# Nanobody variants against the PAZ domain of Piwi-like protein 2

The target was the PAZ domain of human Piwi-like protein 2, a protein that associates with small RNAs called piRNAs. Its binding site spanned a helix, several strands and their adjoining loops, mixing aromatic and aliphatic side chains with charged ones.

Target sequence: CVLDVMHAIYQQNKEHFQDECTKLLVGNIVITRYNNRTYRIDDVDWNKTPKDSFTMSDGKEITFLEYYSKNYGITVKEEDQPLLIHRPSERQDNHGMLLKGEILLLPELSFMTG

Starting nanobody (VHH) sequence: EVQLVESGGGVVQPGRSLRLSCAASGFTVSDALISWVRQAPGKGLEWIGDIDHSGLTDYNPSLKSLVTISRDDSTNTLYLQMNSLRAEDTAIYYCAKSEDPVPQGNQLWGKGTLVTVSS

Predicted starting complex, target first:
């Protein structure tokens, strides 16, 4: 998974870890097997972890940990990993509501496409 | 095609009970977190509760004593049982499925079913 790649970069170059991760990851496509989707990685959020929360469109506040557990039955093991950012074009849900914002993904649950 | 279809709405008297249904197609209800939400006239969306993949439910604290969410995996359908209905419960009721973790999350919604509580 992408988290394994990040760990390898850290062991090789701690001083430039974040820059090396960004260089390797940004522009590449990952697949999330739990929903069988692909995303281009546009950035990495080094200041967020799966312990942070977000507001679902139904108004419920939920952490990324809770989201994956409740939605997919997945227990995230590395609670301090940074998050991957995908910035989609402006889009709408199936009721025509304008969706804003970035999609945040977990390196632990993301796989490089090859 | 992924779809959610709510049904069971209508006009009911205050104090009565009503059960709404949410029929799912294109995915298995036990593989997802599915929520019930409502929108009263001129108001924003209000989260009622949800049921996760394992069947565990979570509820809006202000509604917890009045509602029950259940799931029938054999018919791929969710239910919202509402008791002691009041005029303020008049709303369009939706079921929704989360797809991505974003601040204004992308969810798939049903068309909704109207519940009117009126004497």
């Amino acid at each position: 998974c992408v988290l394994d790649v990040m760990h390898a970069i850290y062991q090789q170059n701690k001083e430039h870890f974040q820059d090396e991760c960004t260089k390797l990851l940004v522009g590449n496509i990952v697949i999330t097997r739990y929903n069988n989707r692909t995303y281009r990685i546009d950035d990495v959020d080094w200041n967020k972890t799966p312990k942070d929360s977000f507001t679902m469109s139904d108004g419920k506040e939920i952490t990324f940990l809770e989201y994956y557990s409740k939605n997919y039955g997945i227990t995230v093991k590395e609670e301090d990993q940074p998050l991957l950012i995908h910035r989609p074009s402006e889009r709408q849900d199936n009721h025509g509501m304008l969706l804003k914002g970035e999609i945040l993904l977990l390196p632990e649950l993301s796989f490089m496409t090859g | 095609e992924v779809q959610l279809v709510e049904s069971g709405g209508g006009v009911v008297q205050p104090g009565r009970s009503l059960r709404l249904s949410c029929a799912a197609s294109g995915f298995t209800v036990s593989d997802a977190l599915i929520s019930w939400v409502r929108q009263a006239p001129g108001k924003g969306l209000e989260w009622i509760g949800d049921i996760d993949h394992s069947g565990l439910t979570d509820y809006n604290p202000s509604l917890k004593s009045l509602v029950t969410i259940s799931r029938d995996d054999s018919t791929n359908t969710l239910y919202l049982q509402m008791n002691s209905l009041r005029a303020e419960d008049t709303a369009i009721y939706y079921c929704a499925k989360s797809e991505d973790p974003v601040p204004q999350g992308n969810q798939l919604w049903g068309k909704g079913t109207l519940v009117t509580v009126s004497s």

Every structure and binding outcome described here was computed rather than measured. Residues are numbered sequentially along each chain, not by an antibody scheme. Each design was built on, and compared with, the best one so far, called the template.

## 1. Q104E

The binder's Gln104, in CDR3, only grazed target Thr55, Ser57, Leu99 and Lys100. Predicted binding strength for Q104E was probably lower than for the template, which was kept. The variant could not be placed reliably, so the cause remained open.

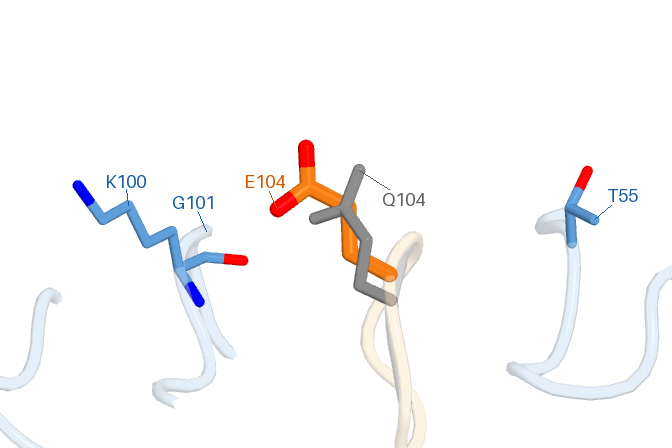
Q104E near target Thr55, Lys100 and Gly101, with the old side chain gray, the new one orange and target residues blue. Dashes in these pictures mark polar contacts in a single prediction; the text follows the consensus of the predictions, so the two can differ.

## 2. P101W

Pro101 in CDR3 rested against target Phe54, Phe64 and Tyr67. The P101W variant's predicted affinity decreased, and proline stayed. No dependable pose emerged, but tryptophan may have been too bulky for this aromatic patch, or the loop may have needed proline's rigidity.

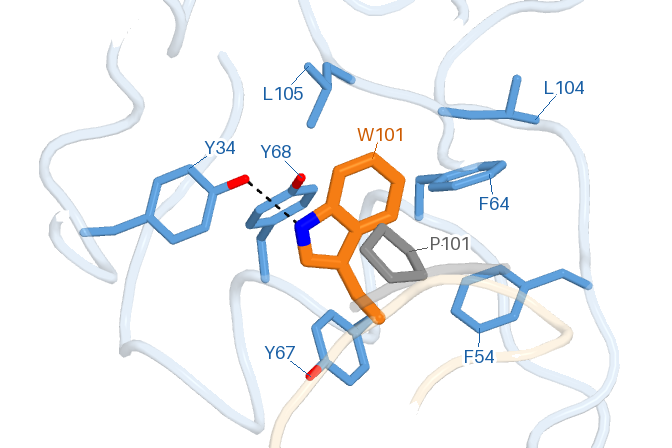
P101W among target Phe54, Phe64, Tyr67 and their neighbours.

## 3. N106G

Asn106 in CDR3 lightly brushed target Asp93 and Leu99. In the prediction, N106G probably made the binder stick less tightly, and it was dropped. The modelled arrangement was too uncertain to explain why.

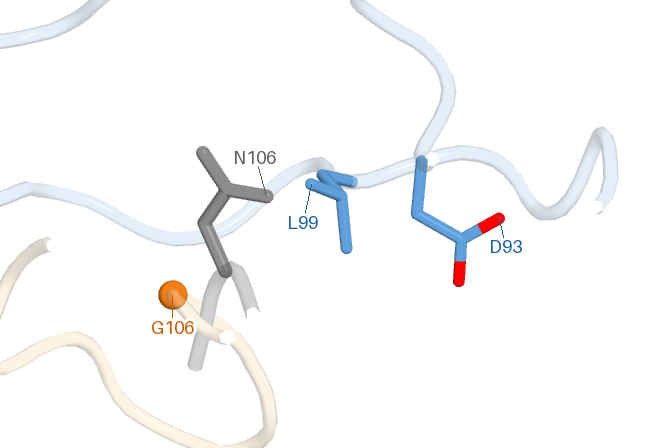
N106G beside target Asp93 and Leu99.

## 4. L108M

Leu108 in CDR3 lay against target Asn94. Computed binding strength for L108M seemed level with the template, so leucine stayed. Methionine's contacts could not be assigned with confidence.

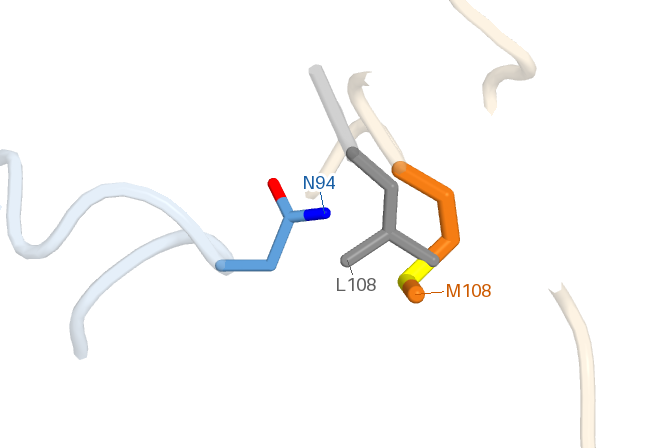
L108M next to target Asn94.

## 5. Q104K

This replacement put a positive charge at binder Gln104, which had skimmed target Thr55, Ser57, Leu99 and Lys100. The Q104K variant's predicted affinity was maintained, and the template stood. Lysine formed a backbone hydrogen bond with target Ser57 and leaned on Met97, but nearness to the target's positive Lys100 may have offset those gains.

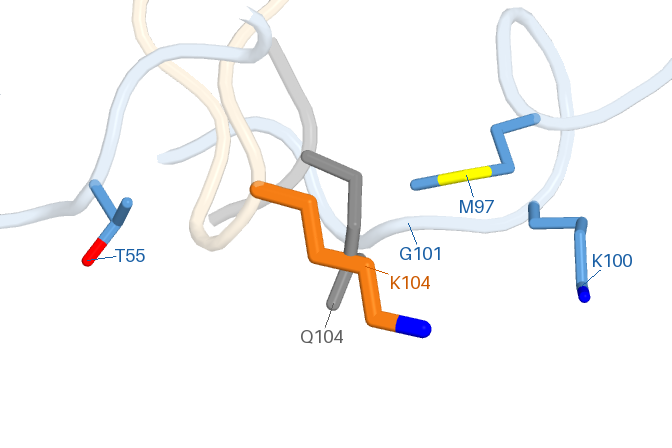
Q104K with target Thr55, Met97, Lys100 and Gly101.

## 6. Q104N

The same loosely engaged glutamine was shortened to asparagine. Put simply, Q104N was predicted to leave the binder sticking as before, and it was not adopted. Asparagine made a backbone hydrogen bond with target Thr55 and contacted Ser57, while other contacts came and went without evident net benefit.

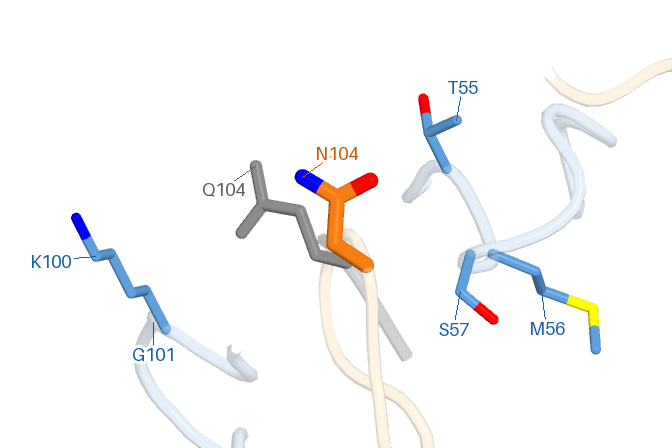
Q104N near target Thr55, Met56, Ser57 and Lys100.

## 7. Q107S

Gln107 in CDR3 sat against target Ser57. Modelled binding strength for Q107S was about level with the template, which was retained. Serine hydrogen-bonded to that same residue, apparently an even exchange for the lost packing.

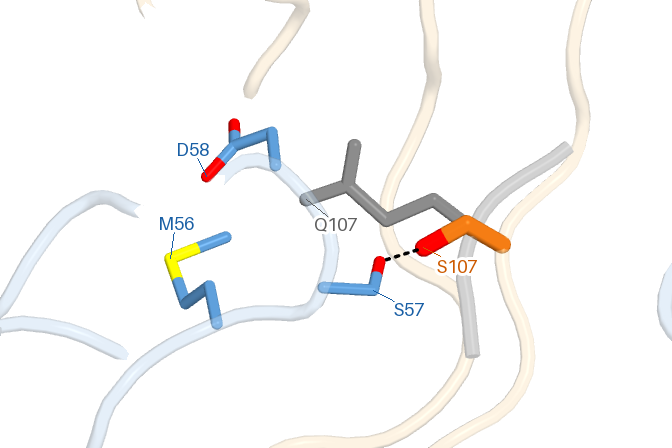
Q107S beside target Met56, Ser57 and Asp58.

## 8. H53V and Q107M

His53 in CDR2 hydrogen-bonded to the backbone of target Ser69 and Lys70 and touched Lys70 and Gly73, while binder Gln107 contacted target Ser57. With H53V and Q107M together, predicted affinity increased, and this design became the template.

Val53 kept the backbone bond to target Lys70 and packed against Lys70 and Asn71. Met107 stretched along target Met56, Ser57 and Asp58, and binder Asp52 gained a salt bridge to target Lys70. Better nonpolar packing plausibly helped, though neither replacement could be credited alone.

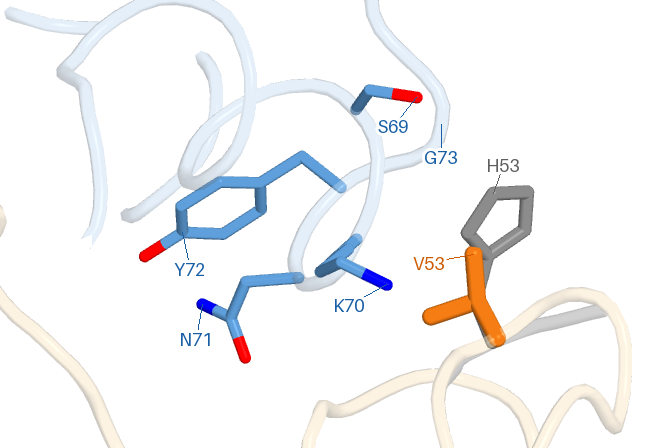
H53V against target Ser69 through Gly73.

## 9. V102G

Val102 in CDR3 leaned on target Ile103. V102G was predicted to make the binder stick more tightly and was carried forward. Glycine only skirted target Phe54, Thr55, Phe64, Glu102 and Leu104, but binder Asp100 gained packing against target Tyr39 and Ile103. Removing the side chain may have let the neighbouring loop residues settle closer.

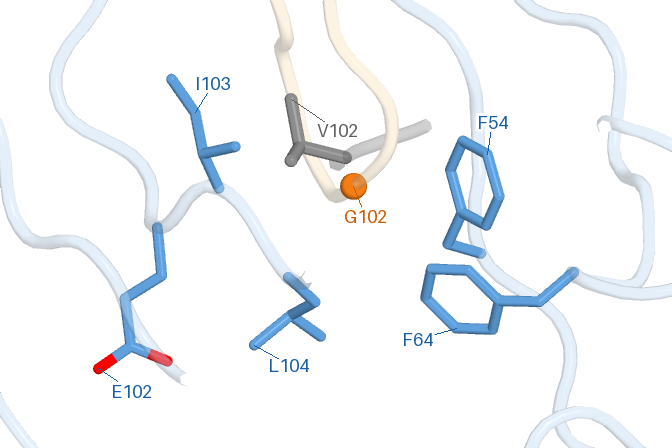
V102G near target Phe54, Phe64, Glu102, Ile103 and Leu104.

## 10. S98A

Ser98 in CDR3 touched and hydrogen-bonded to target Tyr67. Computed binding strength for S98A seemed higher than for the template, which it replaced. Alanine made only light contact with target Met56, Tyr67 and Asn71, while binder Glu99 gained a backbone hydrogen bond to target Tyr67 and binder Pro101 met target Phe54. A small nonpolar group likely suited this spot better than a hydroxyl.

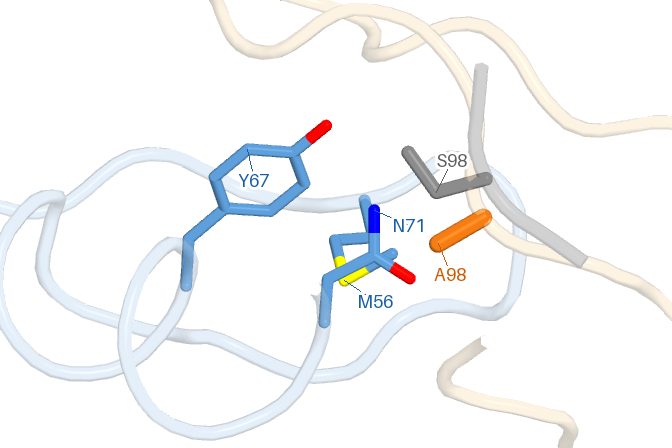
S98A among target Met56, Tyr67 and Asn71.

## 11. M107E

The binder's Met107 lay across target Met56, Ser57 and Asp58. The M107E variant's predicted affinity decreased sharply, so methionine stayed. Glutamate hydrogen-bonded to target Ser57 but sat close to target Asp58, which lost its hydrogen bond to binder Ser35. Charge repulsion and lost packing were the likely costs.

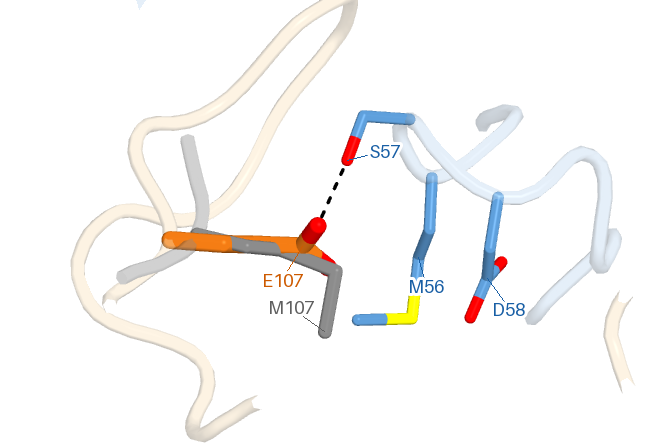
M107E beside target Met56, Ser57 and Asp58.

## 12. A98L

The binder's Ala98 just reached target Met56, Tyr67 and Asn71. In the model, A98L made the binder stick less tightly, and it was set aside. Leucine pressed on target Met56 and Tyr67, but the bonds from binder Ser35 to target Asp58 and from binder Glu99 to target Arg37 disappeared. The added bulk may have shifted the surrounding interface.

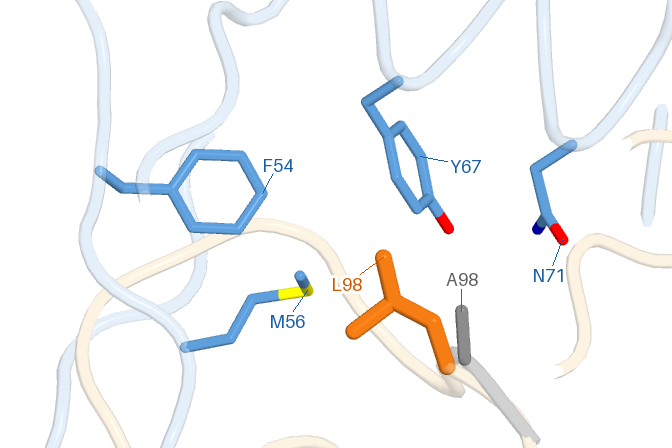
A98L among target Phe54, Met56, Tyr67 and Asn71.

## 13. G102S

The binder's Gly102 had faint contacts with target Phe54, Thr55, Phe64, Glu102 and Leu104. Predicted binding strength for G102S seemed lower than for the template, and glycine remained. Serine rested on target Ile103, as valine had, while CDR3 lost backbone hydrogen bonds to target Tyr67 and Thr55. Even a small side chain here appeared to disturb the loop's fit.

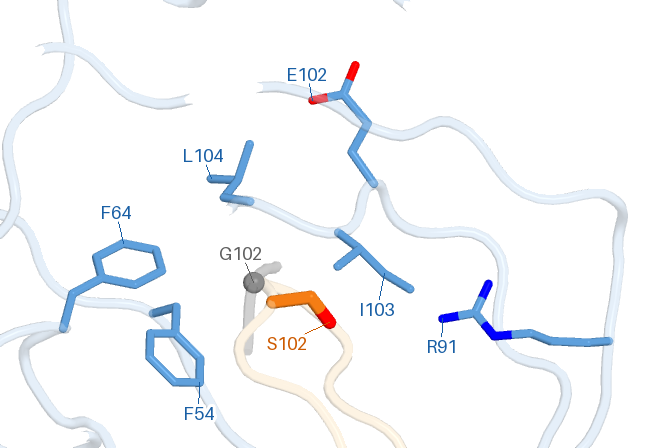
G102S near target Phe54, Phe64, Ile103 and their neighbours.

## 14. Q104G

In this template, binder Gln104 grazed target Thr55, Lys100 and Gly101. The Q104G variant's predicted affinity increased, making it the new template. Glycine's backbone hydrogen-bonded to target Arg91 and to the backbone of target Glu102. Its flexibility may have allowed a different loop shape, although several other contacts changed too.

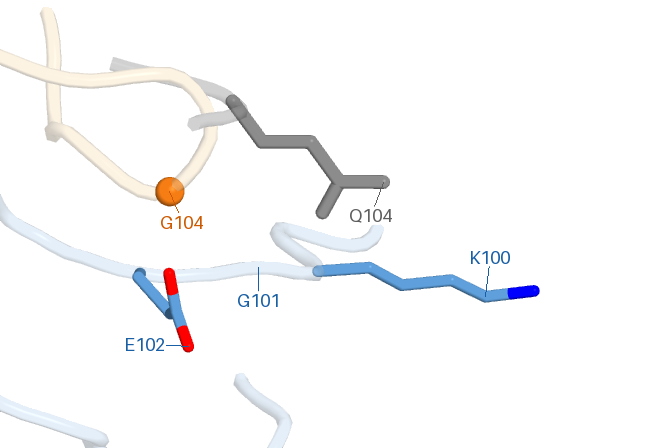
Q104G near target Lys100, Gly101 and Glu102, with the old binder laid onto the new pose.

## 15. G104E

The binder's Gly104 held target Arg91 and Glu102 through its backbone. Put simply, G104E left the binder sticking about as before in the prediction, and glycine was kept. Glutamate scarcely contacted target Thr55, Ser57 and Gly101, but a new salt bridge from binder Asp100 to target Lys100 perhaps compensated. Since glutamate had probably hurt in the starting design, its effect seemed to depend on the surrounding sequence.

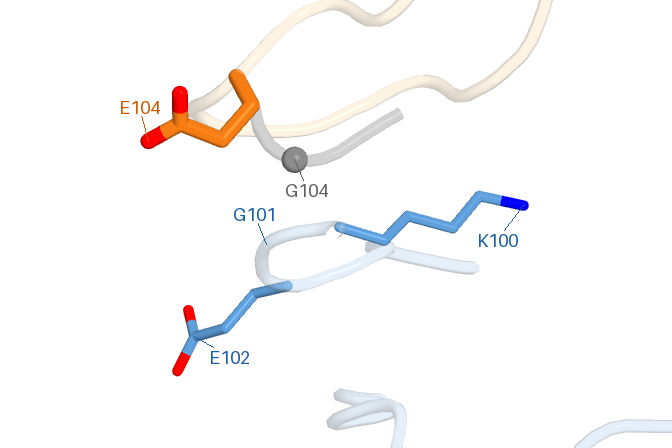
G104E near target Lys100, Gly101 and Glu102.

## 16. A98E

The binder's Ala98 sat lightly by target Met56, Tyr67 and Asn71. Computed binding strength for A98E was far lower than for the template, which stood. Glutamate pushed against target Met56 and Tyr67, and binder Met107 lost its contact with that methionine. Placing a charge in a tight, largely nonpolar space likely added to the cost of bulk.

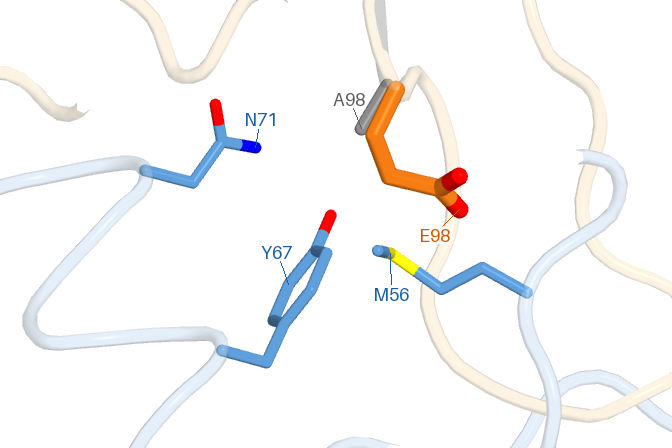
A98E among target Met56, Tyr67 and Asn71.

## 17. E99L

Glu99 in CDR3 lay against target Arg37 and formed a salt bridge with it. The E99L variant's predicted affinity was maintained, and the template was unchanged. Leucine gave up the bridge and made a backbone hydrogen bond to target Tyr67. The charge seemed dispensable, perhaps because binder Asp100 also paired with target Arg37.

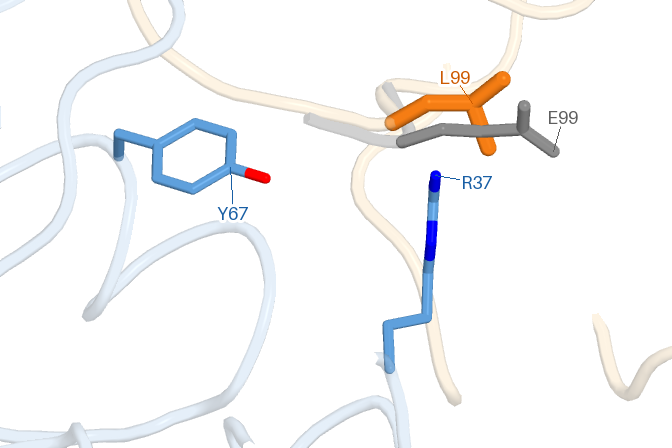
E99L with target Arg37 and Tyr67.

## The best design and what the target favored

The best design was design 14, carrying H53V, S98A, V102G, Q104G and Q107M. It was predicted to bind far better than the start, with a confidently modelled interface.

Final sequence: EVQLVESGGGVVQPGRSLRLSCAASGFTVSDALISWVRQAPGKGLEWIGDIDVSGLTDYNPSLKSLVTISRDDSTNTLYLQMNSLRAEDTAIYYCAKAEDPGPGGNMLWGKGTLVTVSS

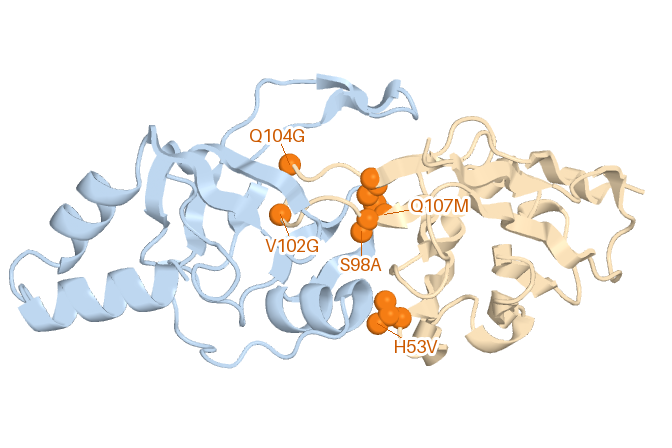
The final complex, with the target pale blue, the binder pale orange and side chains that differ from the start as orange spheres.

CDR3 carried much of the modelled interface. Its Asp100 engaged target Arg37 and Tyr39, Pro101 sat on target Phe64, Tyr67 and Leu105, and Met107 covered target Met56 through Asp58. Among positions never varied, binder Asp50 and Asp58 paired with target Lys60, binder Asp52 paired with target Lys70, and framework Trp47 and Trp109 both contacted target Asp58.

In the binder, the predictions favored proline at 101, a small nonpolar residue at 98, glycine at 102, and valine at 53 together with methionine at 107. Glycine improved on glutamine at 104, though that position was fairly tolerant, and 99 did not need its charge. They disfavored tryptophan at 101, either side chain tried at 102, bulk at 98 and probably glycine at 106. Most of all, they argued against glutamate at 98, beside target Met56 and Tyr67, or at 107, beside target Asp58.